User: What is the target?

Model: It is a TfoX N-terminal domain-containing protein from Planctomycetota, and the sequence may cover just one domain.

User: The binder is a nanobody, numbered sequentially along its chain.

Target sequence: MSEATETQTLGRAELDQLAKPRYGSFTLPTGARIVFMSLRRSVLYAIDAGVFDSEGNQVEGRLRERPARILAACLCDSKGARLYRDDEWERVDNLPPDVFEPLWAAVRKHLGFDDKAADDEAADSAKN

Starting nanobody: EVQLVESGGGLVQAGGSLRLSCVASGIDISDEIMAWYRQPPGNERDWVATIIDDAIDYADSVKGRFTVSRDNAKNTLYLQMNSLEPEDTATYYCWDKNNDIWGQGTLVTVSS

The two are predicted to dock like this:
């Protein structure tokens, strides 16, 4: 059941508030939790810089590194402090696939990436 | 403007229960890191509990006696305090990390 709400036109203060991190979590089968935060568009763009060369071709390896680089920027403790620096993305890439892939799916959904695509990718990975 | 308003404090006998409320405006508490702190008379603020999404961490001194919950429709954070002890006497504050904003506090006094 959905209800209509009154429309609000947002000003600068409201947009600045939307720019602050939003937090989510992922729960392992053990019950342990991993916390993550949303990213500003500028951070995602910086991570994506260099994925394509000046001719529009993918740079080998950079697209494959993207999930770990995004996770390094997102993962935080319960007080919102980041767990990894940007240059520590390889430590995140060392997580086993049965942790990495579901975590990445949860983060993609939280960041507002295509929810259907994230769900489909997680399911496909489980089949492989 | 972000505001947090605590309520529900009062005088209660040891062993009793109270539920504190923190009503937020200007933020959506469902995706914030929020916390309860308390300041005993003449002391510094002590951390009580933190909530992020559905994950809640408690200080050892309150674990098993205090429960944090929230009502997203009312944009309200709760602290249910059971089995209260005189050392729980304090002013209780809610806090929002993104804005570093505190409520005005609500006093809880636990008599022996």
């Amino acid at each position: 059941m959905s209800e209509a709400t009154e429309t609000q036109t947002l000003g600068r203060a409201e947009l600045d508030q939307l720019a602050k991190p939003r937090y989510g979590s992922f729960t392992l089968p053990t019950g342990a939790r991993i916390v993550f935060m949303s990213l500003r568009r500028s951070v995602l763009y910086a991570i994506d810089a260099g994925v394509f060369d000046s001719e529009g071709n993918q740079v080998e390896g950079r697209l494959r590194e993207r999930p770990a680089r995004i996770l390094a920027a997102c993962l935080c403790d319960s007080k919102g402090a980041r767990l990894y620096r940007d240059d520590e993305w390889e430590r995140v890439d060392n997580l086993p696939p049965d942790v990495f892939e579901p975590l990445w799916a949860a983060v993609r959904k939280h960041l507002g990436f295509d929810d259907k695509a994230a769900d489909d990718e997680a399911a496909d990975s489980a089949k492989n | 403007e972000v505001q947090l308003v605590e309520s529900g404090g009062g005088l209660v006998q040891a062993g009793g229960s109270l539920r504190l409320s923190c009503v937020a405006s200007g933020i959506d508490i469902s995706d914030e890191i929020m916390a309860w702190y308390r300041q005993p008379p003449g002391n510094e603020r002590d951390w009580v509990a933190t909530i992020i999404d559905d994950a809640i961490d408690y200080a050892d001194s309150v674990k098993g006696r205090f429960t944090v919950s929230r009502d997203n429709a009312k944009n309200t954070l709760y602290l249910q305090m059971n089995s209260l002890e005189p050392e729980d006497t304090a002013t209780y504050y809610c806090w929002d990390k993104n804005n570093d904003i505190w409520g005005q506090g609500t006093l809880v006094t636990v008599s022996s």

Where is the site?

Model: It takes in the target's helical Q17, the loop K20 to R22, the strand residues Y23, G24, S25, R33 and V35, and the loop S78 to G80. All structures and effects discussed here are computed predictions about the interface, not measurements.

User: The starting nanobody is our working design. Its A55, in CDR2, rests against the target's R33. What does A55E do?

Model: It is expected to hurt badly, leaving no reliable model of the complex. Glutamate might seem a natural partner for arginine, but it may be too long or too polar for this spot.

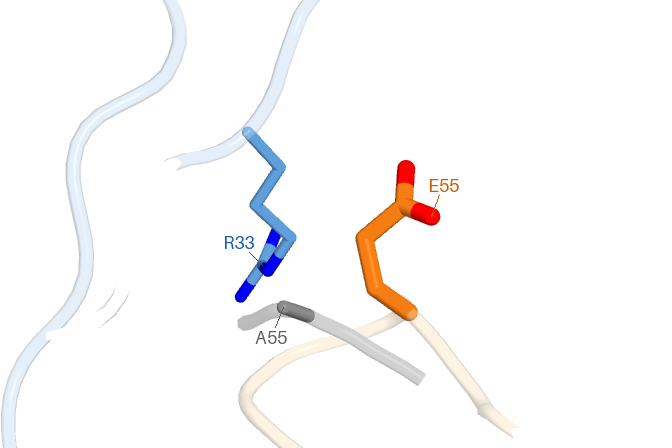
A55E beside the target's R33, with the old side chain gray, the new one orange and target residues blue. Each close-up shows one of several predicted models, with close polar atoms joined by dashes; the text goes by what most predictions agree on, which may be fewer bonds.

User: What about I52L, D53N and K97Y together? In CDR2, I52 touches the target's Y23 and V35, while D53 lies against G24 and hydrogen-bonds to S25. In CDR3, K97 meets K79 and G80.

Model: This candidate is also expected to hurt greatly, and its placement is uncertain. Branching, charge and bulk all change at once, so no single change can be blamed.

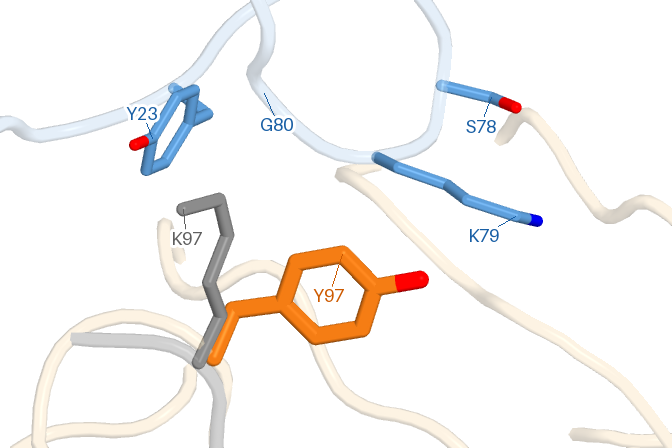
K97Y overlaid on the earlier design's pose, with the target's Y23, S78, K79 and G80.

User: And A55V, at the alanine that touches the target's R33?

Model: That is expected to help, and it joins the working design. Valine keeps R33 and also reaches the target's V35, while the binder's D54 gains a salt bridge to R33. A compact hydrophobic branch probably fills space that alanine leaves open.

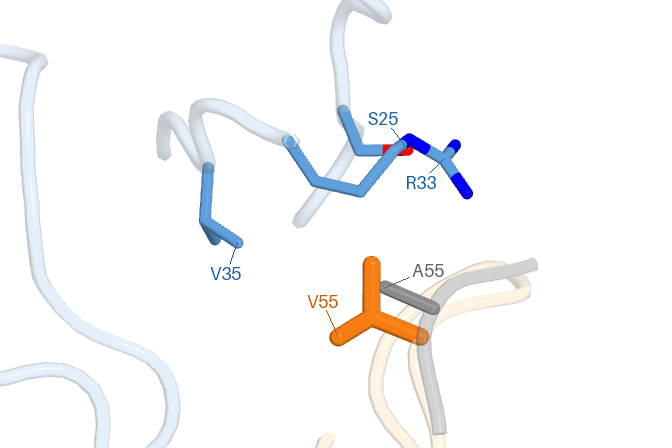
A55V with the target's S25, R33 and V35.

User: G26 in CDR1 only grazes the target's Q17. How does G26S fare?

Model: No real difference is expected, so glycine stays. Serine brushes Q17 just as lightly, which suggests a peripheral position.

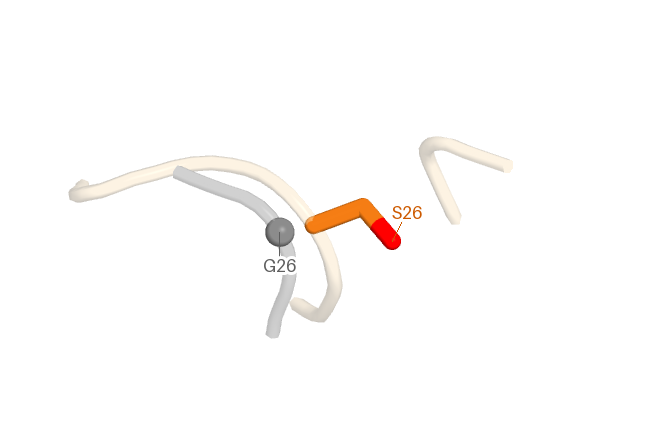
G26S, with no target residue near enough to be drawn.

User: The binder's K97 lies against the target's K79. What happens with K97L?

Model: Expect it to hurt severely, with no dependable bound arrangement. Removing a positive charge beside another lysine sounds attractive, but K97's long, flexible chain may fit where branched leucine cannot. The contacts alone don't settle the cause.

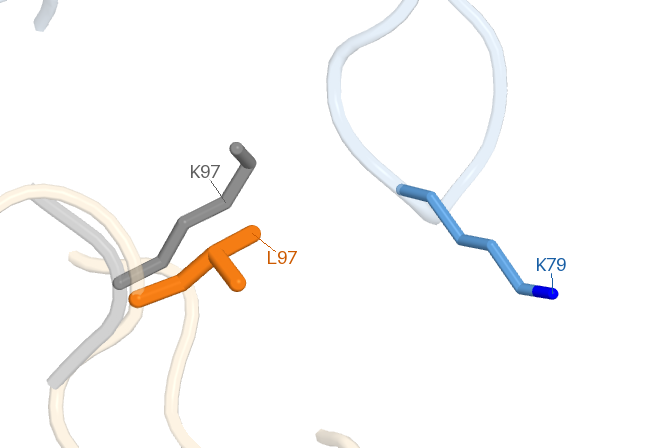
K97L overlaid on the earlier design's pose, beside the target's K79.

User: N98 in CDR3 rests on the target's K20 and hydrogen-bonds to it and to the backbone of P21. What about N98R?

Model: It is expected to hurt a great deal, and the nanobody has no clear placement. Arginine probably cannot reproduce the short amide's hydrogen bonding, and it brings positive charge near K20.

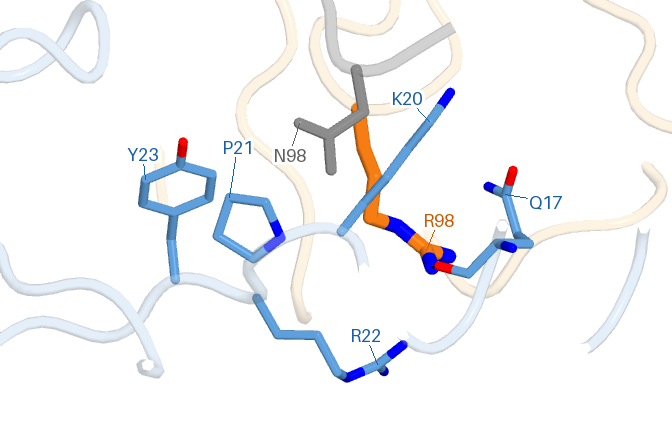
N98R with the target's Q17, K20, P21, R22 and Y23.

User: The binder's D53 sits against the target's G24 and S25, hydrogen-bonding to both the backbone and side chain of S25. What does D53G do?

Model: This change is expected to hurt. Glycine makes no lasting contact with the target, so the likely cost is the carboxylate's hold on the strand.

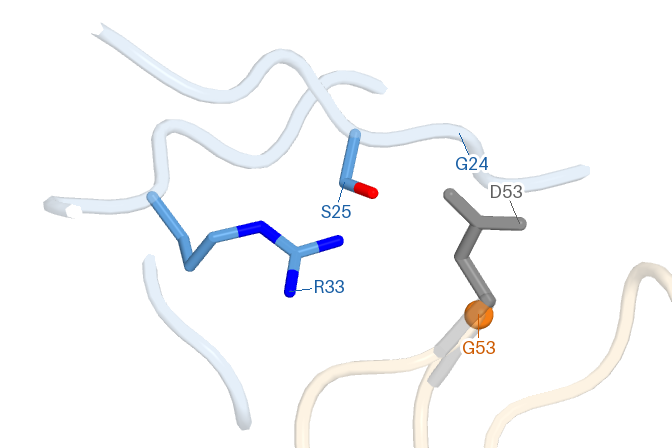
D53G with the target's G24, S25 and R33.

User: Suppose S30G, D53M and N99V come together. S30 in CDR1 has no stable contact, D53 holds the target's S25, and N99 in CDR3 hydrogen-bonds to Q17 and K20.

Model: Together they are expected to hurt heavily, and no trustworthy complex emerges. Methionine and valine cannot supply the polar groups they replace, which is a plausible cause, though the individual effects are not separable.

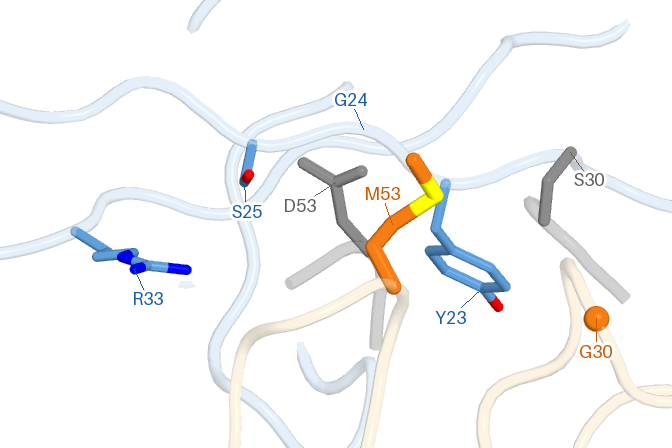
D53M and S30G, with the target's Y23, G24, S25 and R33.

User: D53E lengthens the acid that meets the target's G24 and S25. What is the effect?

Model: It is expected to hurt. Glutamate still touches G24 and hydrogen-bonds to S25, but the bond to the S25 backbone disappears, as does the binder's D54 bond to S25. Reach seems to matter here, since keeping the charge is not enough.

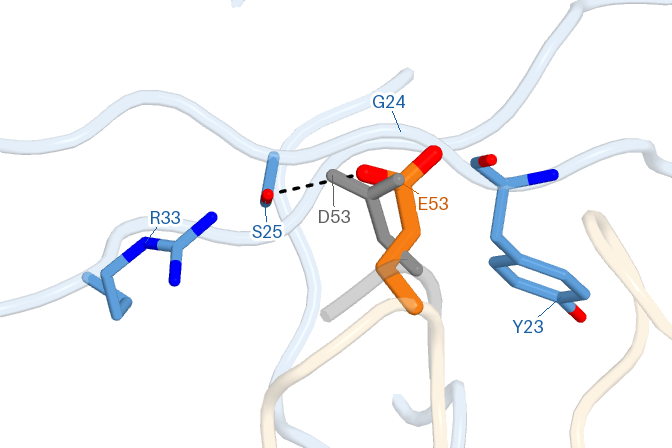
D53E with the target's Y23, G24, S25 and R33.

User: The binder's I52 now touches the target's Y23, V35 and S78. How about I52A?

Model: The smaller residue is expected to help and is carried forward alongside V55. Alanine gives up Y23 but keeps V35 and S78, and the binder's framework W47 now meets K79. Less bulk may let the surrounding surfaces settle together.

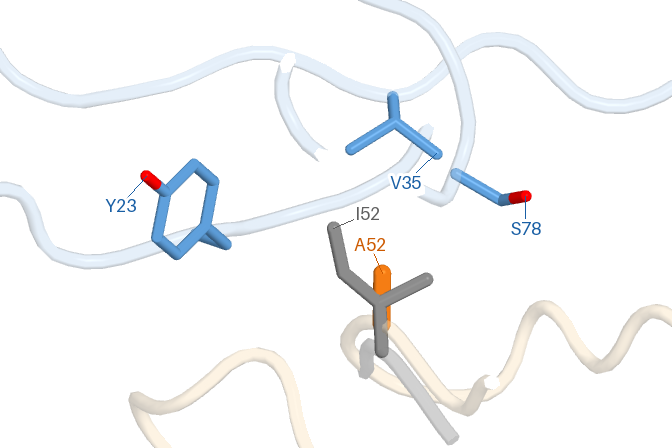
I52A with the target's Y23, V35 and S78.

User: The binder's V55 sits against the target's R33 and V35. What does V55Y do?

Model: Tyrosine is expected to hurt sharply, with no credible docking. Taken with alanine, valine and glutamate, this suggests room for a small hydrophobic group but not a long chain or ring.

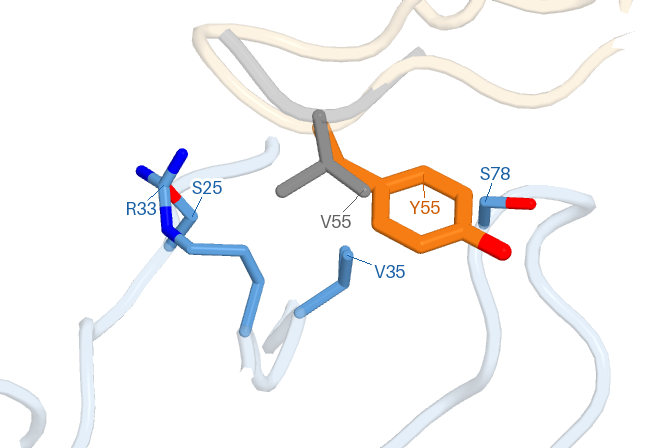
V55Y overlaid on the earlier design's pose, with the target's S25, R33, V35 and S78.

User: Consider D31T, T50S and I56T. D31 in CDR1 touches the target's R22 and makes a backbone-to-backbone hydrogen bond with Y23. In CDR2, T50 rests on K79, and I56 has no persistent contact.

Model: The combination is expected to help, and all three enter the working design. T31 keeps the same contacts, S50 only skims S78 and K79, and T56 stays clear of the target. Those contacts don't explain the gain, and no one change can take the credit. They do suggest that position 31 needs no acid to sit against R22.

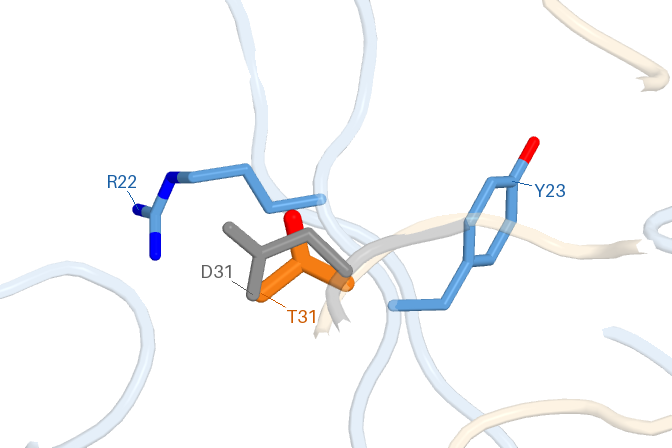
D31T with the target's R22 and Y23.

User: What about G26Q, I33Q and N99Y? The binder's G26 grazes the target's Q17, I33 in CDR1 lies against Y23 and K79, and N99 hydrogen-bonds to Q17 and K20.

Model: This set is expected to hurt considerably. Q26 brushes the target's M1, while Q33 keeps its neighbors and adds a hydrogen bond to the S78 backbone. Y99 rests on Q17 without the old hydrogen bonds. The binder's A52 gains Y23, but K97 loses K79. A weakened CDR3 hold could outweigh the additions, though the blame cannot be divided.

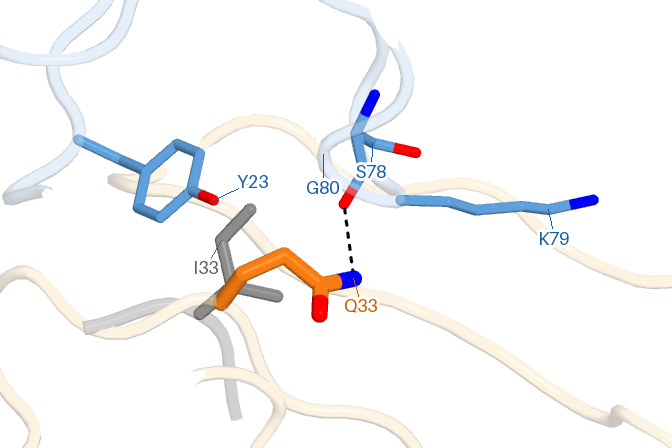
I33Q with the target's Y23, S78, K79 and G80.

User: E32 in CDR1 makes only glancing contact with the target's Q17 and Y23. How does E32N fare?

Model: It is expected to hurt. Asparagine brushes only Y23, and the binder's N98 no longer nestles against K20. Glutamate may support CDR3 indirectly, or its charge may suit this basic stretch of the target.

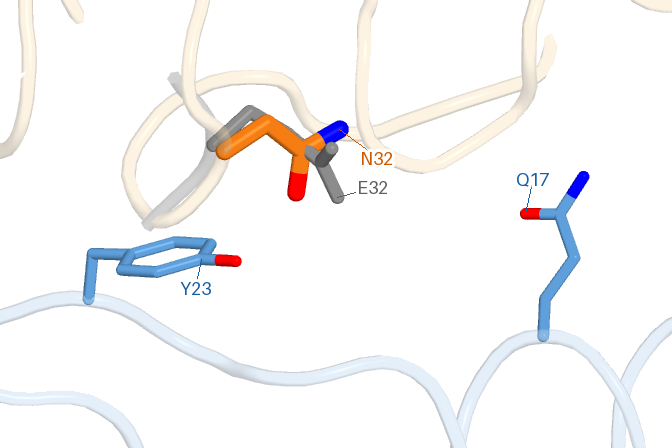
E32N with the target's Q17 and Y23.

User: And N98L, replacing the asparagine that hydrogen-bonds to the target's K20 and P21?

Model: That is expected to hurt a lot. Leucine touches both residues but makes none of the hydrogen bonds. Together with N98R, this points to a need for a short polar side chain, since similar size alone does not suffice.

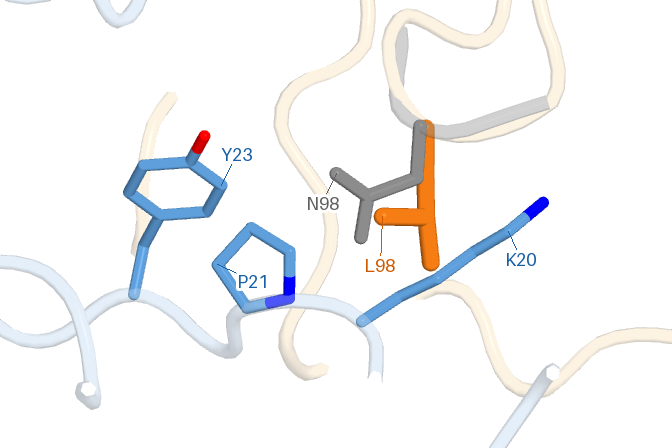
N98L with the target's K20, P21 and Y23.

User: What happens with I27R, I33P and V55Y? I27 in CDR1 touches the target's Q17, I33 meets Y23 and K79, and V55 meets R33 and V35.

Model: They are expected to hurt markedly, leaving the binding arrangement unresolved. V55Y is already very damaging alone, so this says little about the arginine or proline.

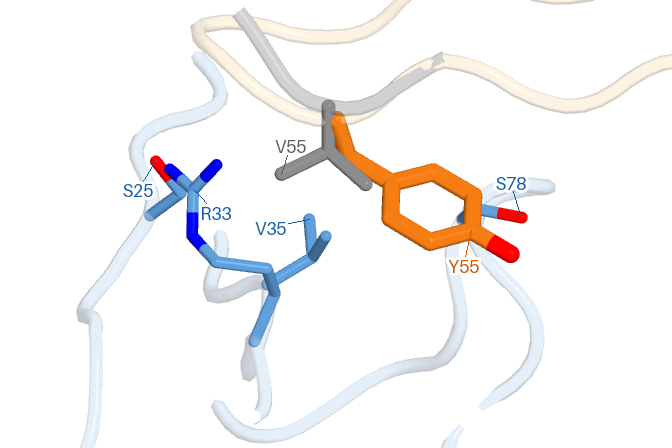
V55Y overlaid on the earlier design's pose, with the target's S25, R33, V35 and S78.

User: D54 in CDR2 hydrogen-bonds to the target's S25 and forms a salt bridge with R33. What does D54S do?

Model: It is expected to be roughly neutral, and the working design keeps aspartate. Serine preserves the S25 bond without the salt bridge, suggesting that the charge pair contributes little.

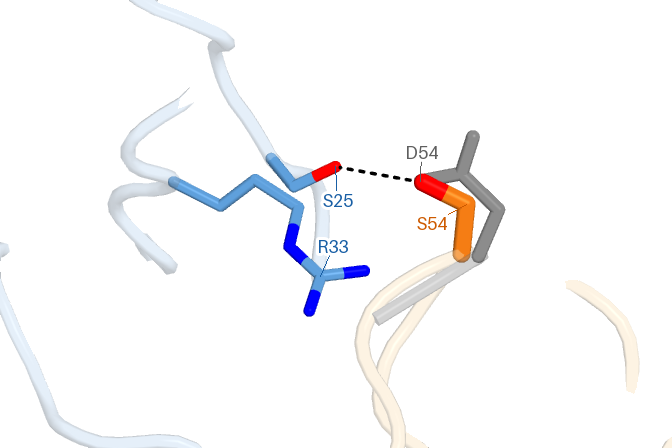
D54S with the target's S25 and R33.

User: The binder's I33 lies against the target's Y23 and K79. How about I33V?

Model: Little change is expected, so isoleucine remains. Valine touches the same residues, and the extra carbon of isoleucine appears dispensable.

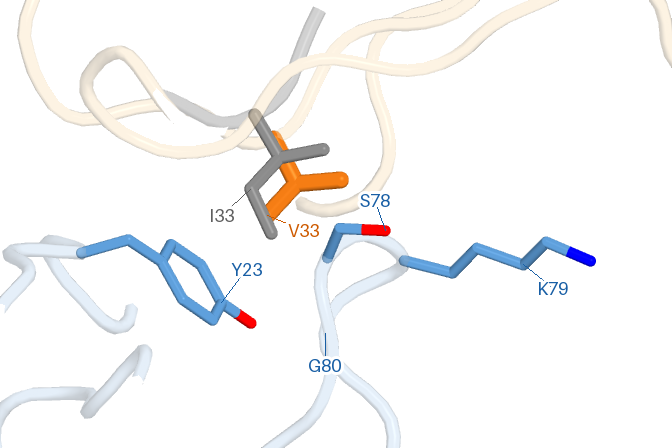
I33V with the target's Y23, S78, K79 and G80.

User: Which design comes out best overall?

Model: It is the working design carrying D31T, T50S, I52A, A55V and I56T. It is predicted to be far better than the start, although its modelled interface is only moderately certain.

Final sequence: EVQLVESGGGLVQAGGSLRLSCVASGIDISTEIMAWYRQPPGNERDWVASIADDVTDYADSVKGRFTVSRDNAKNTLYLQMNSLEPEDTATYYCWDKNNDIWGQGTLVTVSS

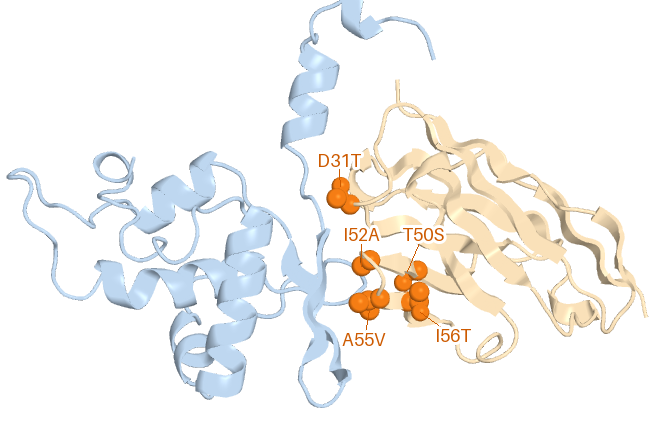
The whole final complex, with the target pale blue, the binder pale orange and the side chains that differ from the start as orange spheres.

User: What does this target want from a binder?

Model: The predictions favor short polar side chains that hydrogen-bond to its backbone: the binder's D53 at the target's S25, and N98 at K20 and P21. They also favor keeping K97 against K79 and G80, and E32 despite its light contact. N99 bonds to Q17 and K20, though its replacements appear only in combinations.

Around the target's V35, they favor compact hydrophobic residues, with alanine at binder position 52 and valine at 55. Position 33 takes isoleucine or valine against Y23 and K79, position 54 takes aspartate or serine beside S25, and position 31 pairs with Y23 through its backbone.

They argue against glutamate or tyrosine at 55, removing or lengthening the side chain at 53, leucine at 97, and arginine or leucine at 98. On this basic surface, fit and hydrogen-bond geometry appear to matter more than simply adding an opposite charge.